Shaping a Minibinder for an ArsR Family Regulator

Our target is an ArsR family transcriptional regulator from the Rhizobium/Agrobacterium group, or possibly one domain of it.

Target sequence: MIDIDASSTLLAAVANPHRLTIVLLLCERELCVTDIYEAIGLDQSAVSQHLRRLRDAGVVKTRKHMQLVFYRCENVAVKSLIDTLKELFPSLEPPRLRNEANIELRATVHGISAVRS

Starting binder, 68 residues: SSSSERYLEALKRVVRRVLEAMAAEKSGDEEEEGERSEEIEEAAEALAKDLLEEFKENGLFPEFFEDE

The predicted pose of the binder on its target:
Amino acid sequence: MIDIDASSTLLAAVANPHRLTIVLLLCERELCVTDIYEAIGLDQSAVSQHLRRLRDAGVVKTRKHMQLVFYRCENVAVKSLIDTLKELFPSLEPPRLRNEANIELRATVHGISAVRS
Amino acid sequence: SSSSERYLEALKRVVRRVLEAMAAEKSGDEEEEGERSEEIEEAAEALAKDLLEEFKENGLFPEFFEDE
């Protein structure tokens, strides 16, 4: 049957400016907490709280590699939502990654393939 | 306004996709009827309106609301 409560929770989780920004980043590539907070300019504890809410809502998933926790958006419904929002609001784009050198080093060390466009 | 109505319709379509994707995780149900589609449509209408209100309250996409 339709799980309206779970769907409402998922939608509410992404309807926040910071969490939407995080989801935009994670739809592009897998990132750790450090990469995320440096990109959006919030402190680490605030970003960790947002990530927990996103994970609990089923928006993002985690995986561990060599003592780091990486976040990724694999939820097809969430990706479809994001694609439609970009069509409706063409100015909706993720922030530029200001820590790109560190992200590339981390990707090399941890064997992460970055999806580049 | 007609522009607000078009945005609401587009949001309703994407919320419908979210509802359908999450409903596909169900198990044990053998009967799938047109009433389920009507349930999705009604829920998509309600949730899309809620989503739009969340956007407004959180200051997301302010250009959408500047004329209201």

The site joins two largely helical stretches of the target, M1 to L20 and A77 to L92. Every structure and every verdict on binding here comes from computation, not experiment. Each variant is made from, and compared with, the best design so far, which we call the baseline.

Q: The binder's loop residue D29 and second-helix residue E31 have no stable contact with the target. Is the D29S, E31Q variant worth pursuing?

A: Not for binding, which is predicted to stay about the same, so we keep the baseline. Neither new residue engages the target, and these two negative charges probably lie too far away to matter.

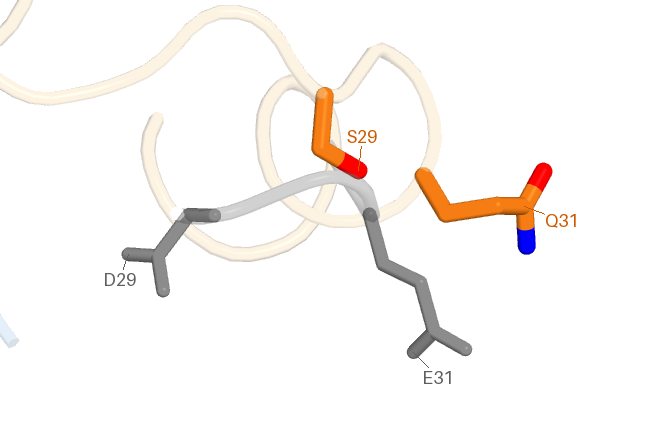
D29S and E31Q, with the old binder laid onto the new pose, old side chains gray and new ones orange; target residues, otherwise blue, are too distant to draw. These views use one predicted model apiece and draw its polar contacts as dashes; some don't hold up in repeat predictions, and the text doesn't count them.

Q: On the binder's second helix, A43 rests against target I4, and L47 against target S8 and L11. Is binding enhanced by A43S with L47F?

A: No, predicted binding is diminished, and the variant cannot be placed reliably on the target. A polar serine beside isoleucine, or a rigid ring in leucine's space, could be responsible.

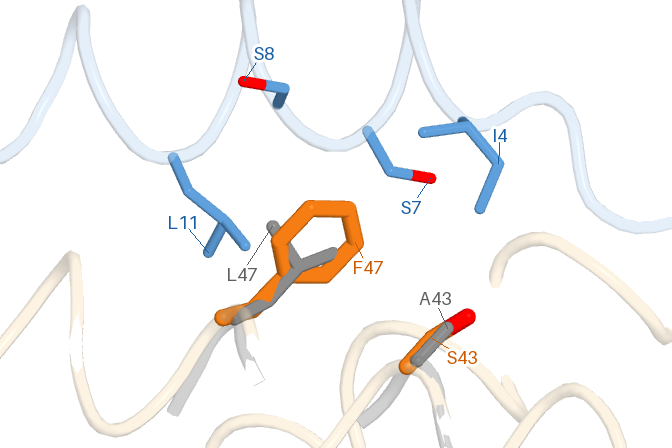
A43S and L47F with target I4, S7, S8 and L11.

Q: Binder V14, on the first helix, meets target L81 and T84, while R36, on the second, grazes target M1 and I2. Does the V14A, R36Y variant gain or lose affinity?

A: It gains predicted affinity and becomes the baseline. A14 keeps both contacts, and Y36 settles against target M1 and I2. Tyrosine may suit those nonpolar neighbors better than arginine, and alanine may ease the fit, but we cannot divide the credit.

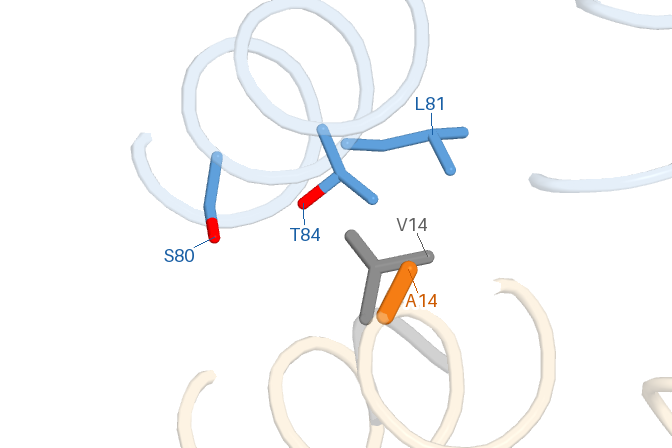
V14A with target S80, L81 and T84.

Q: Along the binder's second helix, E39 touches target I2 and E54 touches target A15. Is E39A with E54M worth pursuing?

A: Yes, it is predicted to bind better, and both replacements carry forward. M54 spans target A12 and A15, although A39 only brushes I2, binder M22 loses target S7, and binder Y36 loses target M1. Removing charge beside nonpolar surfaces plausibly outweighs those losses.

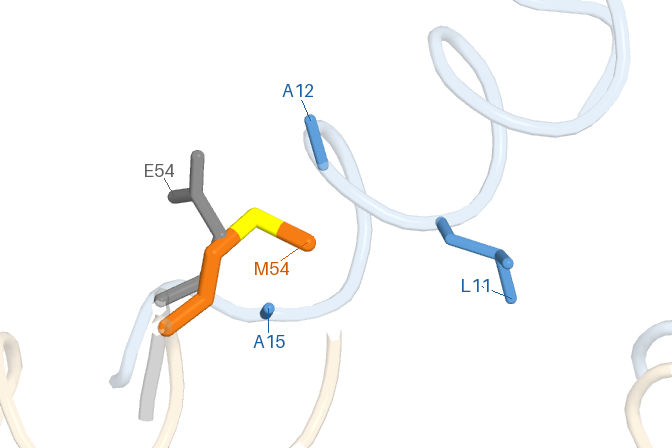
E54M with target L11, A12 and A15.

Q: Binder V18, on the first helix, nestles among target S7, L10 and A77, and loop residue A23 skims target M1. Do V18E and A23M enhance binding?

A: No, modelled binding is greatly diminished, with no dependable bound arrangement. Burying a charge where valine sits is the likely problem, though A23M may contribute.

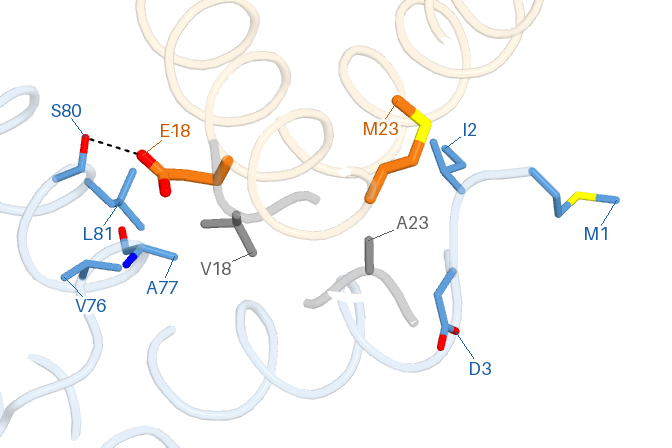
V18E and A23M with target M1, I2, D3, V76, A77, S80 and L81.

Q: Binder A14 contacts target L81 and T84, and binder L47 covers target I4, S8 and L11. Tell me, does A14V with L47Q gain or lose affinity?

A: It loses predicted affinity. V14 keeps the same partners, while Q47 touches target L11 and hydrogen bonds to target S7 and the I4 backbone. However, binder Y7 and L11 leave target L88, and binder V18 leaves target A77. The new bonds may not repay burying a polar group and shifting the first helix's contacts.

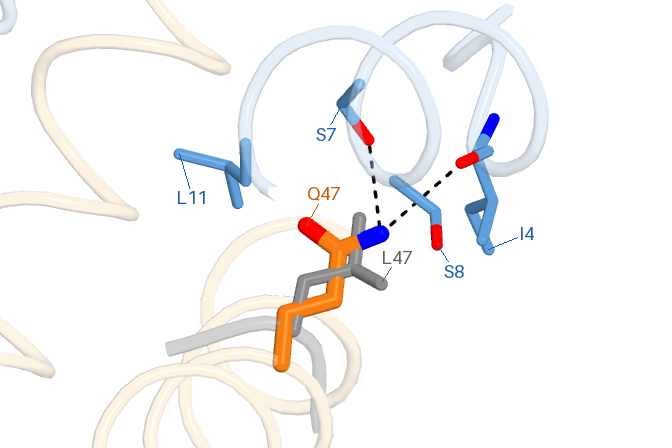
L47Q with target I4, S7, S8 and L11.

Q: The baseline still has L47 against target I4, S8 and L11, and its loop residue E63 lies on target F89. Is L47F with E63D worth pursuing?

A: No, it is expected to bind far worse, and no trustworthy complex emerges. Both variants containing L47F have fallen behind, suggesting that the ring fits this spot poorly.

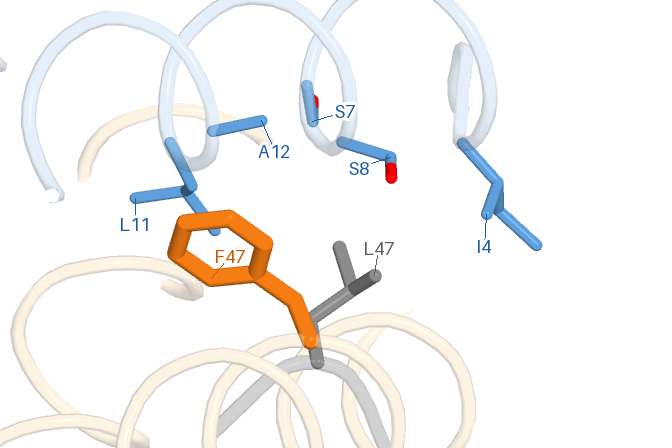
L47F, laid onto the earlier design's pose, with target I4, S7, S8, L11 and A12.

Q: Binder L51, on the second helix, touches target L11, and loop residue F61 sits among target L20, L85, F89 and L92. Is binding enhanced by L51W with F61T?

A: No, computed binding is sharply diminished. W51 reaches target L11, A15 and L81 and hydrogen bonds to the L11 backbone, but T61 makes no lasting contact. Tryptophan's wider reach probably cannot make up for vacating that hydrophobic cluster, and its bulk may bring its own cost.

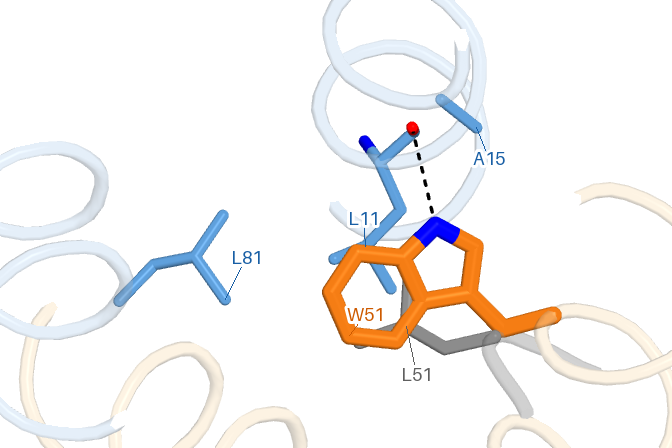
L51W with target L11, A15 and L81.

Q: Return to binder V18, beside target S7, L10 and A77, and binder E63, beside target F89. Does V18R with E63Q gain or lose affinity?

A: It loses a great deal of predicted affinity, and its placement is uncertain. Variants with either charge at position 18 fare badly, which points to a need for something compact and nonpolar, although each carries a second replacement.

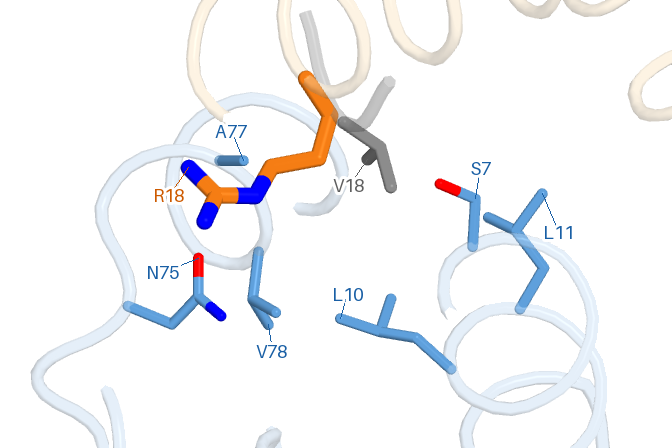
V18R, laid onto the earlier design's pose, with target S7, L10, L11, N75, A77 and V78.

Q: Binder F55, on the second helix, bridges target A15 and L85, while F61 contacts target L20, L85, F89 and L92. Is F55Y with F61V worth pursuing?

A: No, predicted binding is much worse, leaving no reliable contacts to inspect. Tyrosine may push a hydroxyl into nonpolar surroundings, and valine may be too short to stand in for a ring.

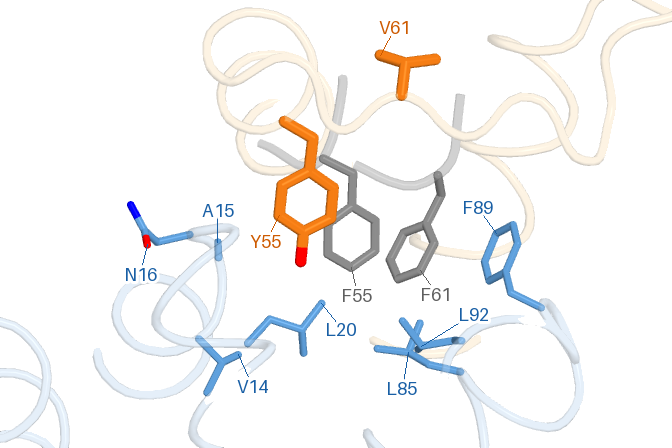
F55Y and F61V with target V14, A15, N16, L20, L85, F89 and L92.

Q: In the binder's tail, L60 lies across target A15, N16, P17 and L20, and E63 meets target F89. Does L60A with E63D enhance binding?

A: No, it is greatly diminished in the prediction, which finds no convincing way to seat the binder. Alanine presumably cannot cover the patch that leucine does.

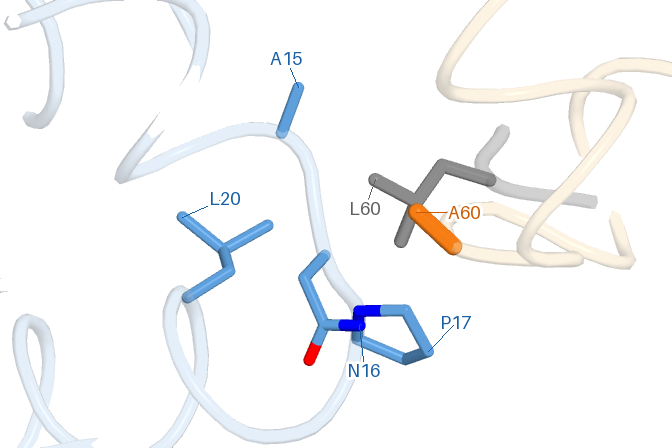
L60A with target A15, N16, P17 and L20.

Q: Binder A21, on the first helix, only just reaches target A77, and E63 still meets target F89. Tell me, does A21G with E63D gain or lose affinity?

A: Neither; predicted affinity is essentially unchanged, and the baseline stays. G21 and D63 hold no steady contacts. Binder F61 loses target L20 and L85, while binder Y7 gains a hydrogen bond to the target's L88 backbone. Since E63D is tolerated here, L47F and L60A probably explain the losses when paired with it.

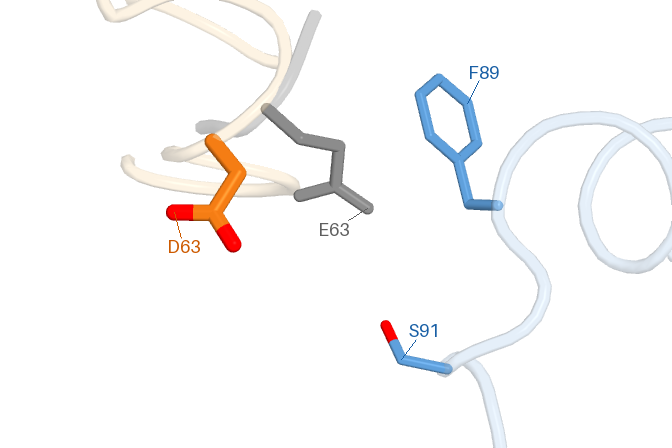
E63D with target F89 and S91.

Q: Binder N58, ending the second helix, hydrogen bonds to the target's A15 backbone and touches P17. Binder F61 occupies the cluster around target F89. Is N58W with F61I worth pursuing?

A: No, it is predicted to bind far worse, without a credible docked structure. Tryptophan is unlikely to reproduce asparagine's bond, and isoleucine, like threonine and valine, may underfill the space at 61.

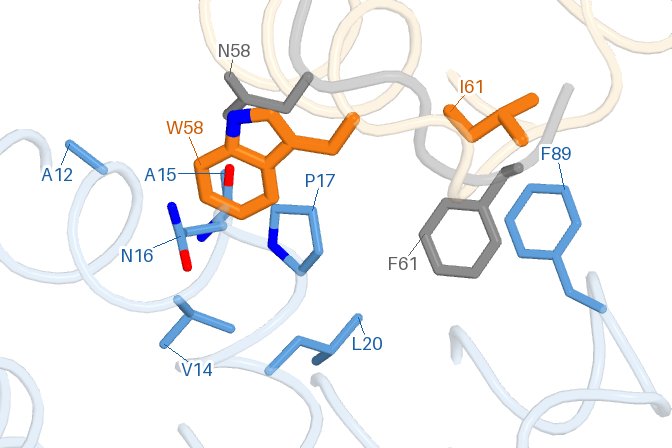
N58W and F61I, laid onto the earlier design's pose, with target residues including A15, P17, L20 and F89.

Q: Consider again binder A14, on target L81 and T84, and binder L47, on target I4, S8 and L11. Is binding enhanced by A14L with L47M?

A: No, modelled binding is diminished. L14 adds target L85, but binder Y7 and L11 lose target L88, as in the A14V variant. M47 touches target S7 and S8, giving up I4 and L11. Extra bulk at 14 may displace the first helix, and methionine may lack the shape needed at 47.

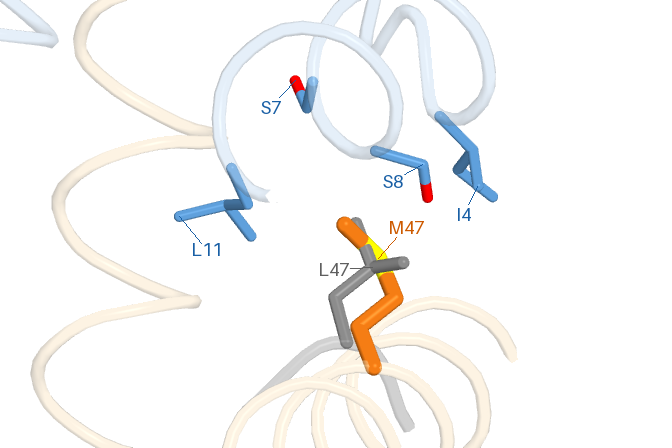
L47M with target I4, S7, S8 and L11.

Q: Binder loop residue A24 shares a backbone hydrogen bond with target M1, and tail residue F64 leans on target F89. Does A24G with F64Y gain or lose affinity?

A: It gains predicted affinity, giving us a new baseline. G24 keeps the backbone bond. Y64 contacts target F89 and P90 and hydrogen bonds to the S91 backbone. Binder F55 and F65 also reach F89, and binder E63 trades F89 for a bond to S91, though F61 loses target L85. Tyrosine's hydroxyl plausibly anchors the tail, but glycine's flexibility may help too.

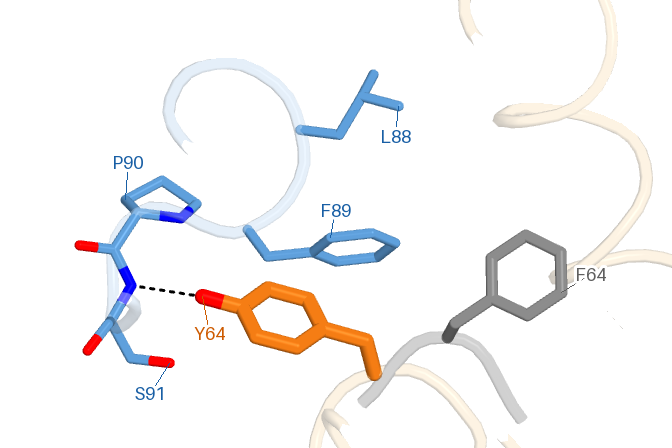
F64Y with target L88, F89, P90 and S91.

Q: Binder A39 lightly brushes target I2, and Y64 engages target F89, P90 and S91. Is restoring the earlier residues through A39E and Y64F worth pursuing?

A: No, it is expected to bind worse. E39 regains fuller contact with I2, but F64 holds only F89. Binder F55 and F65 lose F89, and G24 loses its bond to target M1. This fits a useful role for the hydroxyl, though the returning charge could also hurt.

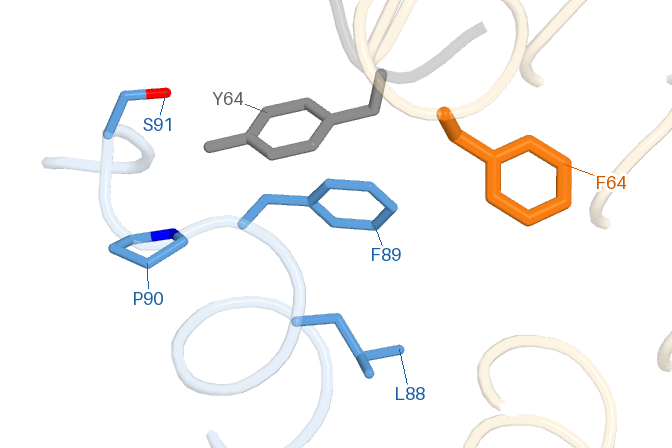
Y64F with target L88, F89, P90 and S91.

Q: With binder L47 on target I4, S8 and L11, and Y64 on target F89, P90 and S91, is binding enhanced by L47Q and Y64F?

A: No, predicted binding is greatly diminished. Q47 again touches target L11 and bonds to S7 and the I4 backbone, while F64 retains only target F89. The drop exceeds that of the other Y64F variant, suggesting that glutamine's hydrogen bonds are a poor exchange for leucine's nonpolar fit.

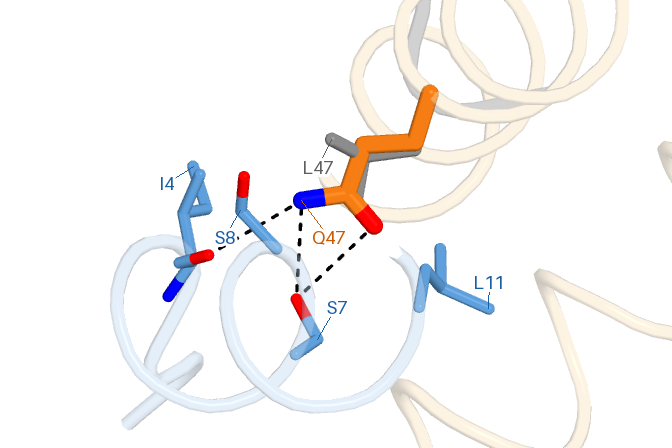
L47Q with target I4, S7, S8 and L11.

The best design overall therefore carries V14A, A24G, R36Y, E39A, E54M and F64Y. It is predicted to bind far better than the start, and its interface is modelled with confidence.

Final sequence: SSSSERYLEALKRAVRRVLEAMAGEKSGDEEEEGEYSEAIEEAAEALAKDLLEMFKENGLFPEYFEDE

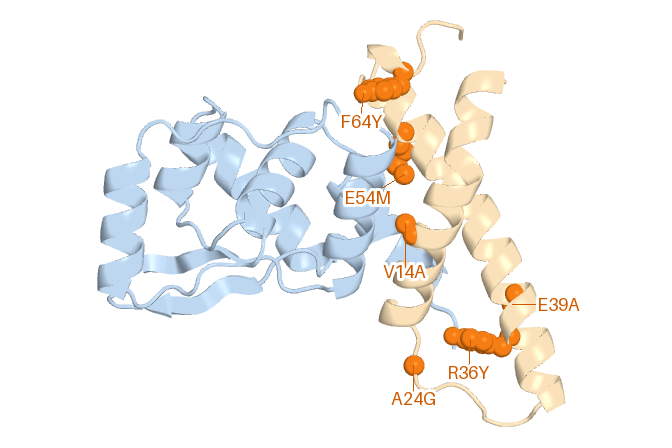
The final complex, with the target pale blue, the binder pale orange and side chains that differ from the start as orange spheres.

So what does this target want? The predictions favor a mostly hydrophobic binder face: compact V18 against target S7, L10 and A77, L47 and L51 around target L11, F55 across target A15, L85 and F89, L60 over target P17 and L20, and the F61 ring among target L20, F89 and L92.

Around that core, they favor a small residue at binder position 14, uncharged residues at 36, 39 and 54, and hydrogen bonds to the target's backbone from G24, N58 and Y64. Because the replacements come in pairs, each preference remains an inference. The predictions argue against charge at 18, aromatic or polar substitutes or methionine at 47, and smaller side chains at 60 and 61.